# Fitting a minibinder to DNA-entry nuclease

This site on DNA-entry nuclease poses a problem of mixed chemistry. Acidic side chains, which need water or polar partners, lie among aromatic and aliphatic ones, and a binder has to accommodate both kinds.

Target sequence: MRETKQRRKVLDENDRMDGITFDKLGRMNYHPDFHTNHKSRMSLDEIIYMCKYYEIDGPRTISFAIGRTEHTVMSKVYLLRKAGNFEKYKFMTDDEWLELIS

Starting minibinder, 84 residues: SIELILRFLRKQVKKNGEIVKEYEVDDIHVLIGKITSNDKPFAMFMALQPGPFRLAIDIIPVGDKSDEEIIKEGEEFVERIKKR

Backbone model:
């Protein structure tokens, strides 16, 4: 009779900073130490922050601020612009944004 | 406003970590977080200057460094920002 295997916790090299790699456009690939919110749905407050400061800070700084890859940030901005929604979030008032952050 | 930006950044840090220190020097607002990903701690240093708002971020592994040592590295980060 086979012994039932407990799912083992693996602490592997993906948890290390020395696993930093880049794509051919120079964007940092997914790294668990930097992109801690990867695969989670981007919240509305994150979208607003990103749209407000994307053009000022650029995708790498935004990527670090919200814990998502540059690819995710740039793709979301592209889709929001294509849908005509980017400027709506960029120019959202502080009062409107405060209600969403709280 | 700068206060709203800081509130958002604190919220982002607190998702996976804690605020180690927050202070203001030479019109630079500094936010230092300690974030854990897969049981590996690292520090996030954020420097925000008011209007036009500029955010600079640096992230380093911290291993077993004390909060005191992390804060000292944050001061070095701020000195680099002042030279920009």
């Amino acid at each position: 009779m086979r012994e039932t295997k407990q799912r083992r916790k693996v602490l592997d090299e993906n948890d290390r900073m020395d696993g930093i790699t880049f794509d051919k456009l120079g964007r940092m690939n997914y790294h668990p130490d930097f992109h801690t919110n990867h695969k989670s749905r981007m919240s509305l407050d994150e979208i607003i922050y990103m749209c407000k400061y994307y053009e000022i800070d650029g995708p790498r700084t935004i990527s670090f601020a919200i814990g998502r890859t540059e690819h995710t940030v740039m793709s979301k901005v592209y889709l929001l612009r294509k849908a005509g929604n980017f400027e709506k979030y960029k120019f959202m008032t502080d009062d409107e944004w405060l209600e969403l952050i709280s | 406003s700068i206060e709203l930006i800081l509130r958002f950044l604190r919220k982002q840090v607190k998702k996976n970590g804690e605020i180690v220190k927050e202070y203001e020097v030479d019109d630079i607002h500094v936010l230092i977080g300690k974030i854990t990903s897969n049981d590996k701690p690292f520090a996030m240093f954020m420097a925000l200057q008011p209007g036009p708002f500029r955010l600079a971020i640096d992230i380093i592994p911290v291993g077993d460094k004390s909060d005191e040592e992390i804060i000292k590295e944050g001061e070095e980060f701020v000195e680099r920002i002042k030279k920009r």

Nothing here has been assayed: all structures and effects on binding are a model's predictions. Each design is compared with the parent sequence, the best one up to that point.

## The central helix and strand

True or false: I57A would boost predicted affinity. False; it falls sharply. On the binder's fourth strand, I57 rests against the target's T61, F64 and A65. With alanine, the binder cannot be placed reliably, probably because a methyl group is too small to cover this patch.

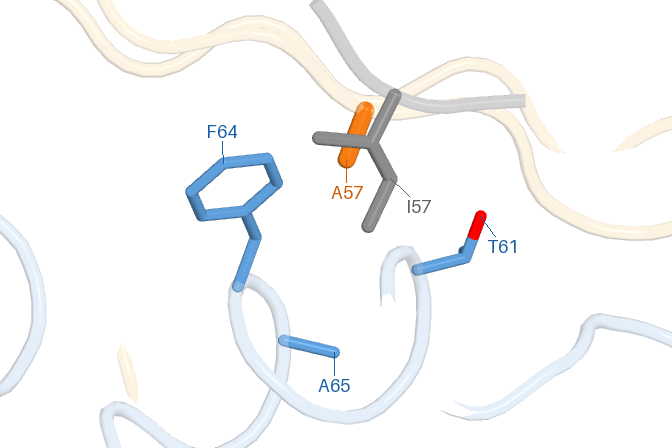
I57A is shown with the old side chain gray, the new one orange, and target residues T61, F64 and A65 blue. In every panel, a dashed line is a polar contact in that particular model; the text counts only contacts that most of the models share.

Does the binder attach better after F8H? No, it is predicted to attach far less well. F8, on the first helix, lies against the target's D45, E46, Y49, I66 and W97. Histidine yields no dependable complex, suggesting that a smaller, polar ring suits this pocket poorly.

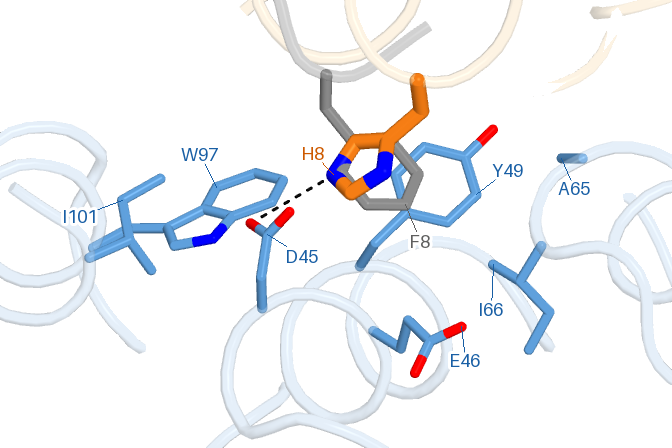
F8H is shown among target residues including Y49, I66 and W97.

Is L55M likely to harm binding? Yes, the predicted harm is large. The strand's L55 sits against target T61, whereas methionine leaves the binding geometry uncertain. Both are hydrophobic, so leucine's compact, branched shape may be what matters.

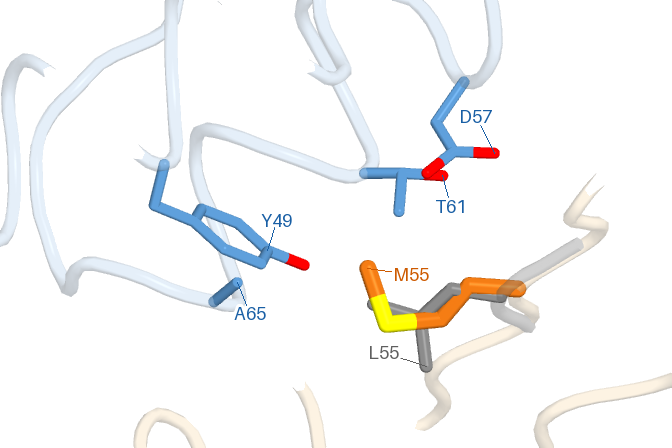
L55M appears beside target Y49, D57, T61 and A65.

## Polar positions on the first helix

What is the likely effect of Q12L? A large predicted loss in binding. Binder Q12 hydrogen-bonds to target E46, and with leucine no convincing arrangement emerges. A nonpolar group may shield the carboxylate from water while offering no hydrogen bond in return.

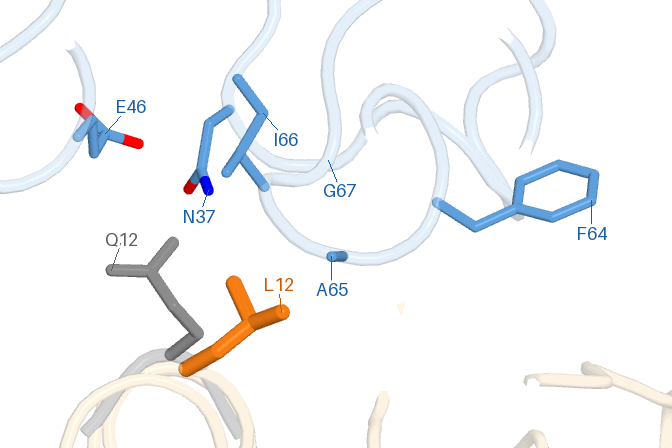
Q12L is overlaid on the parent's pose near target N37 and E46.

How does K15E stack up against the parent sequence? Far behind in computed binding. Binder K15 forms a salt bridge with target E46, while the glutamate design has no reliable placement. Repulsion between like charges is a plausible cause.

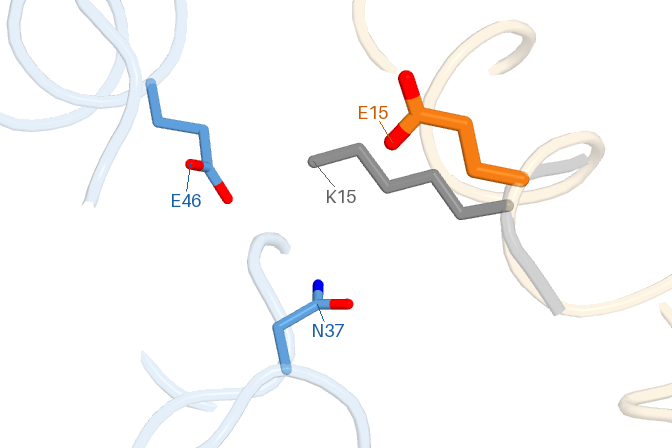
K15E is overlaid on the parent's pose beside target N37 and E46.

## The helix face and the neighboring strand

True or false: L4V+K82R would raise predicted affinity. True, and this design becomes the parent sequence. Like leucine, V4 on the first helix meets the target's D94, W97 and L98. Position 82, on the second helix, has no lasting target contact before or after.

The binder shifts, bringing its N16 against target T36 and its F42 against target F34, while its N38 hydrogen-bonds to the backbone of target P32. The K15 salt bridge disappears, so it seems dispensable. The shorter valine may permit this reseating, but neither mutation is tested alone.

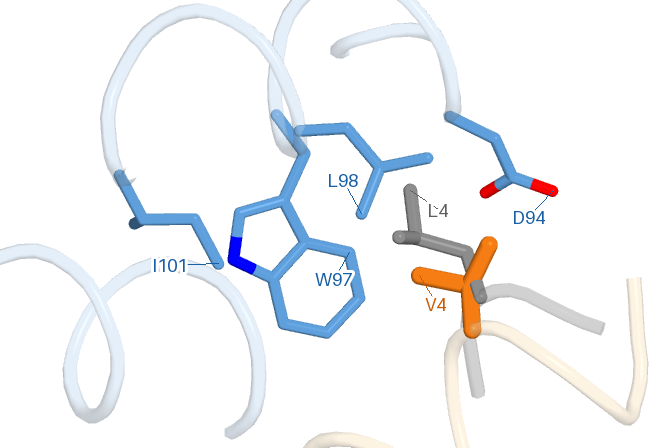
L4V is shown against target D94, W97, L98 and I101.

Would the binder hold on better after D58V? No, its modelled hold is much weaker. The strand's D58 only grazes target R7, and valine makes no consistent contact. Yet the binder moves: its S1 and V4 leave target D94 for Y53 and Y49, respectively. The local contacts do not explain why.

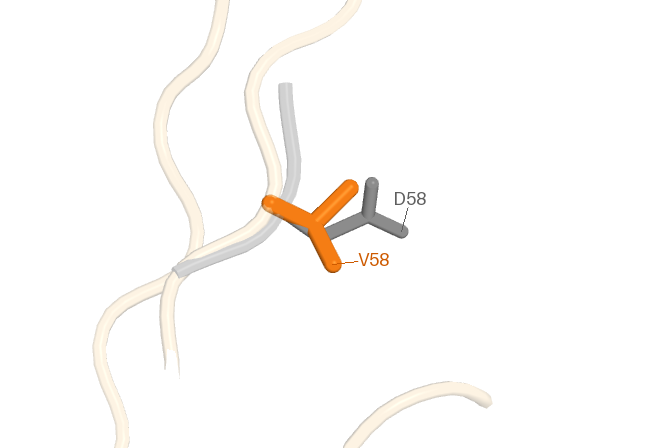
D58V is shown with the old binder superimposed on the new pose and no target residue close enough to draw.

Is F8L+R54K likely to hurt binding? Yes, severely, by prediction. L8 merely brushes the target's D45 and A65, giving up phenylalanine's broad packing. On the strand, R54 rests on target I56, whereas K54 only skims D57. The binder also shifts and loses the salt bridge from its K11 to target D45. An underfilled pocket could be responsible, though this pair alone cannot establish that.

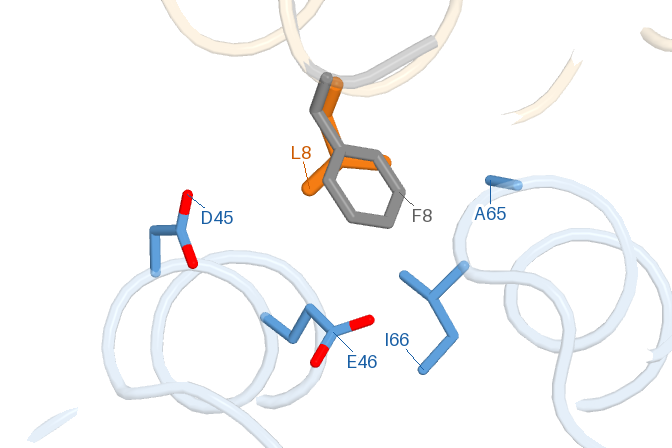
F8L appears near target D45, E46, A65 and I66, with the old binder superimposed on the new pose.

What should be expected from I60W? No real change in predicted binding, so the parent sequence stays. Neither side chain at this strand position steadily engages the target. Elsewhere, the binder's K15 salt bridge returns while its N16 and F42 lose some packing, changes that may offset one another.

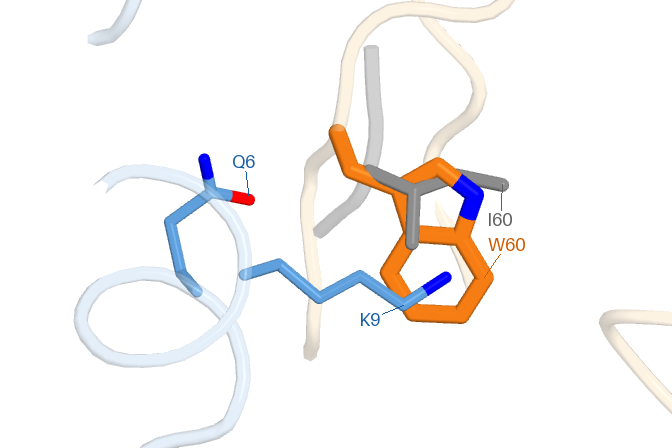
I60W is shown with target Q6 and K9.

Where does R54K alone stand against the parent sequence? Ahead in predicted binding, and it is carried forward. Lysine keeps arginine's packing against target I56 and adds a hydrogen bond to that residue's backbone, although binder N38 loses its bond to target P32. The shorter side chain may fit this spot more comfortably. The result also points to F8L as the likely liability in the earlier pair.

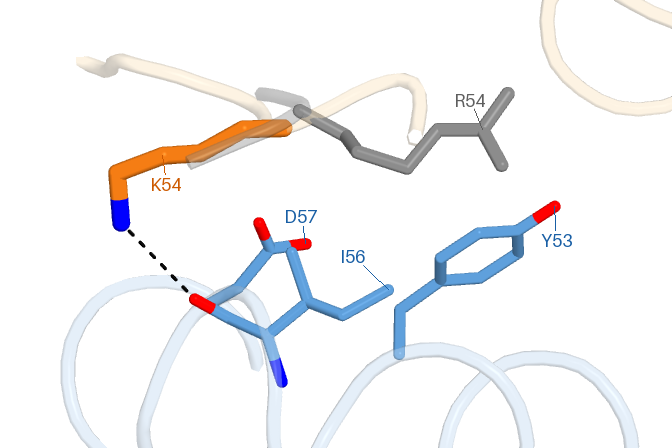
R54K appears beside target Y53, I56 and D57.

## Around the target's Y53 and D57

True or false: L55H would increase predicted affinity. False; it drops steeply. Histidine keeps leucine's backbone hydrogen bond to target D57, adds hydrogen bonds to Y49 and D57, and lies against both and Y53. However, packing against target T61 is lost, as is binder K54's bond to target I56. As with methionine, leucine's fit seems hard to replace, and the new polar bonds may not repay the cost of shedding water.

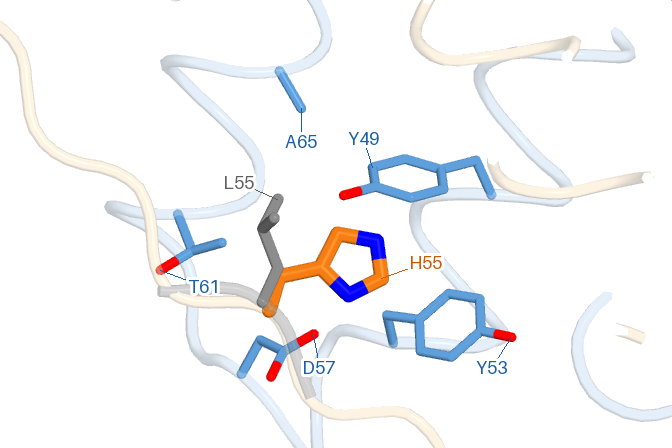
L55H is shown among target Y49, Y53, D57, T61 and A65.

Does S1H+F53K make the binder attach better? No, predicted attachment is far poorer. At the binder's tip, S1 makes a backbone hydrogen bond to target D94; H1 instead meets Y53 and bonds to D57. The strand's F53 lightly touches those same target residues, Y53 and D57, while K53 has no stable partner. The binder shifts, taking its V4 off target D94 and L98. That displacement may explain the loss, but either mutation could cause it.

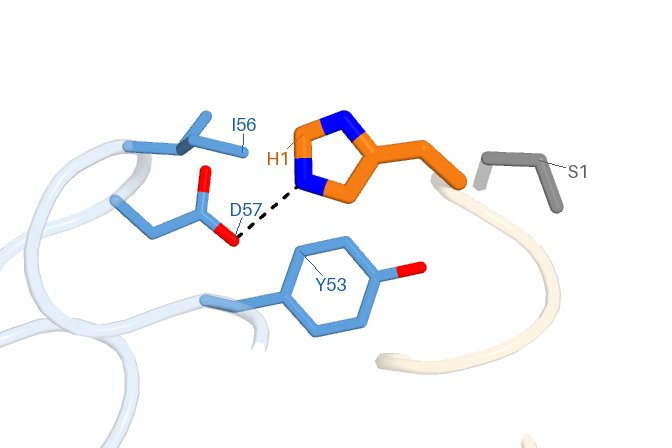
S1H appears near target Y53, I56 and D57, with the old binder superimposed on the new pose.

## The sheet and the interface rim

Is P61L likely to damage binding? No, it is predicted to be about neutral, and it is not kept. On the fourth strand, P61 scarcely reaches target D15, and leucine has no persistent contact. The binder's S37 and N38 rearrange around target P32 and D33 with no evident net benefit.

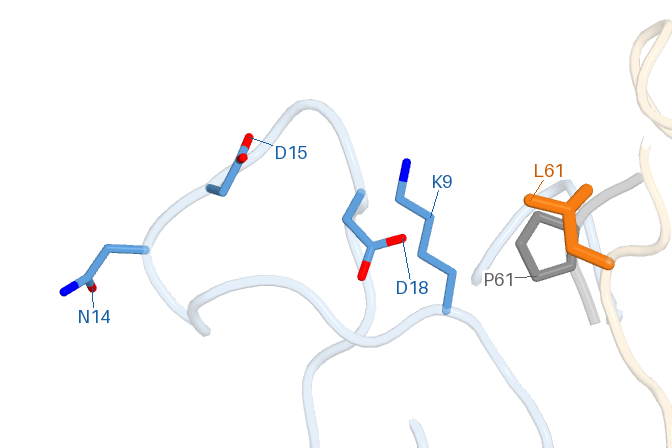
P61L is shown near target K9, N14, D15 and D18.

What is F42V likely to do? It improves predicted binding and joins the parent sequence. On the third strand, F42 leans on the target's D33 and F34, whereas valine only grazes D33. Binder N38 trades a hydrogen bond to target D33 for one to the P32 backbone. Less bulk may let the neighboring loops settle, though the contacts do not clearly explain the gain.

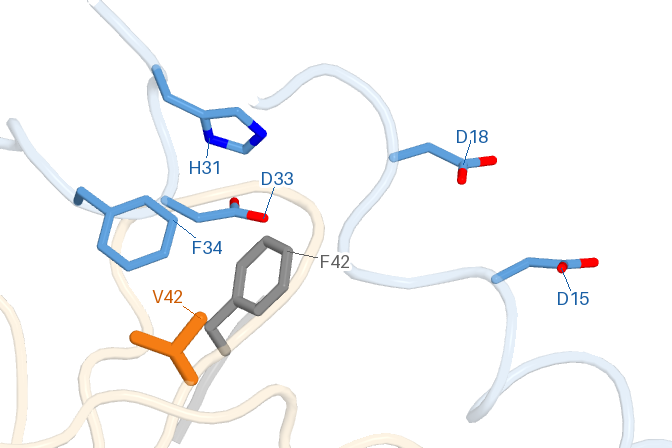
F42V appears with target residues including H31, D33 and F34.

How does L55F+I57E compare with the parent sequence? It falls far behind in modelled binding. F55 covers the target's T61 and F64 but lacks leucine's backbone bond to D57. E57 replaces isoleucine's packing against T61 and F64 with a hydrogen bond to T61. The binder shifts, and its P52 and K54 lose interactions with target I56. Extra bulk and a charge on a largely nonpolar patch could both contribute.

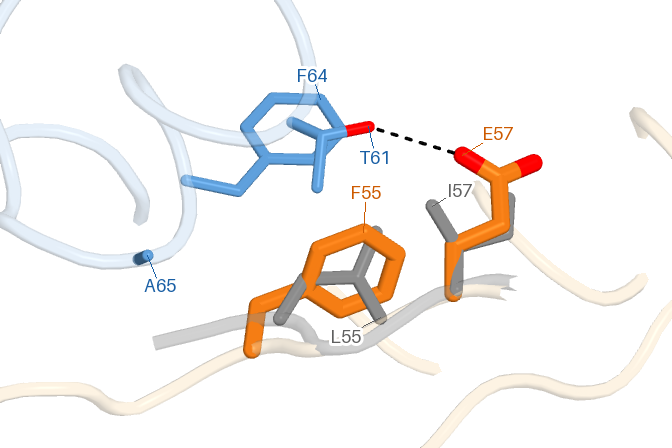
L55F+I57E is shown against target T61, F64 and A65, with the old binder superimposed on the new pose.

True or false: L9Y+I59V would strengthen predicted binding. False; it weakens greatly. On the helix, L9 has only glancing contact with target Y49 and A65, while Y9 lies against F64. On the strand, I59 touches target F34 and F64, but V59 holds neither, and the binder adopts a different pose. Tyrosine may compete for F64, or valine may be too short; the pair cannot distinguish these explanations.

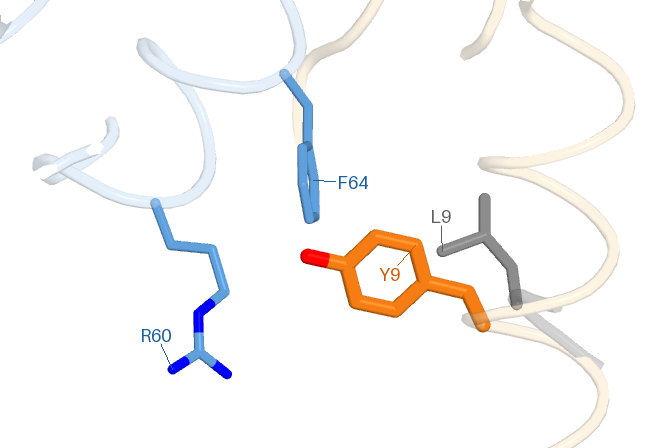
L9Y appears near target R60 and F64, with the old binder superimposed on the new pose.

## The whole interface

The best design carries L4V+F42V+R54K+K82R. It is predicted to bind far better than the starting design, and its interface is modelled with confidence.

Final sequence: SIEVILRFLRKQVKKNGEIVKEYEVDDIHVLIGKITSNDKPVAMFMALQPGPFKLAIDIIPVGDKSDEEIIKEGEEFVERIRKR

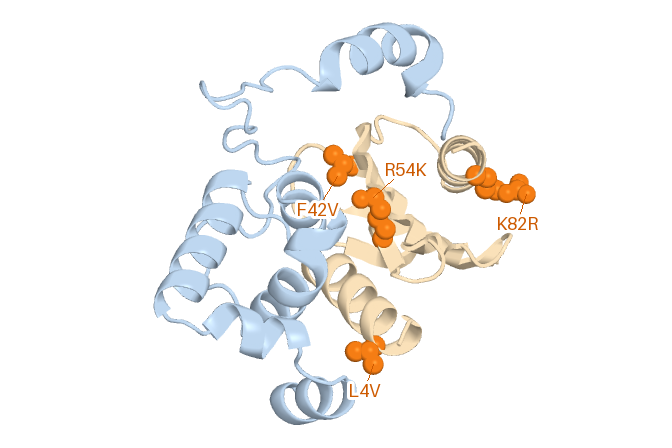
The final complex shows the target in pale blue and the binder in pale orange, with side chains that differ from the start as orange spheres.

The predictions favor a hydrophobic center built from the binder's first helix and fourth strand. The helix supplies aromatic F8 for the pocket lined by target Y49, I66 and W97, and compact V4 for target W97 and L98. The strand supplies branched, nonpolar L55, I57 and I59 across target T61, F64 and F34.

Around that center, they favor positive charges and hydrogen-bond donors: binder R7 and K11 beside target D45, K54 at the backbone of target I56, N16 near target T36 and N37, and glutamine retained at position 12. At the rim, valine is preferred to phenylalanine at position 42.

They argue against shrinking binder F8 or I57, replacing L55, putting polar groups in the center, or placing an acid opposite target E46.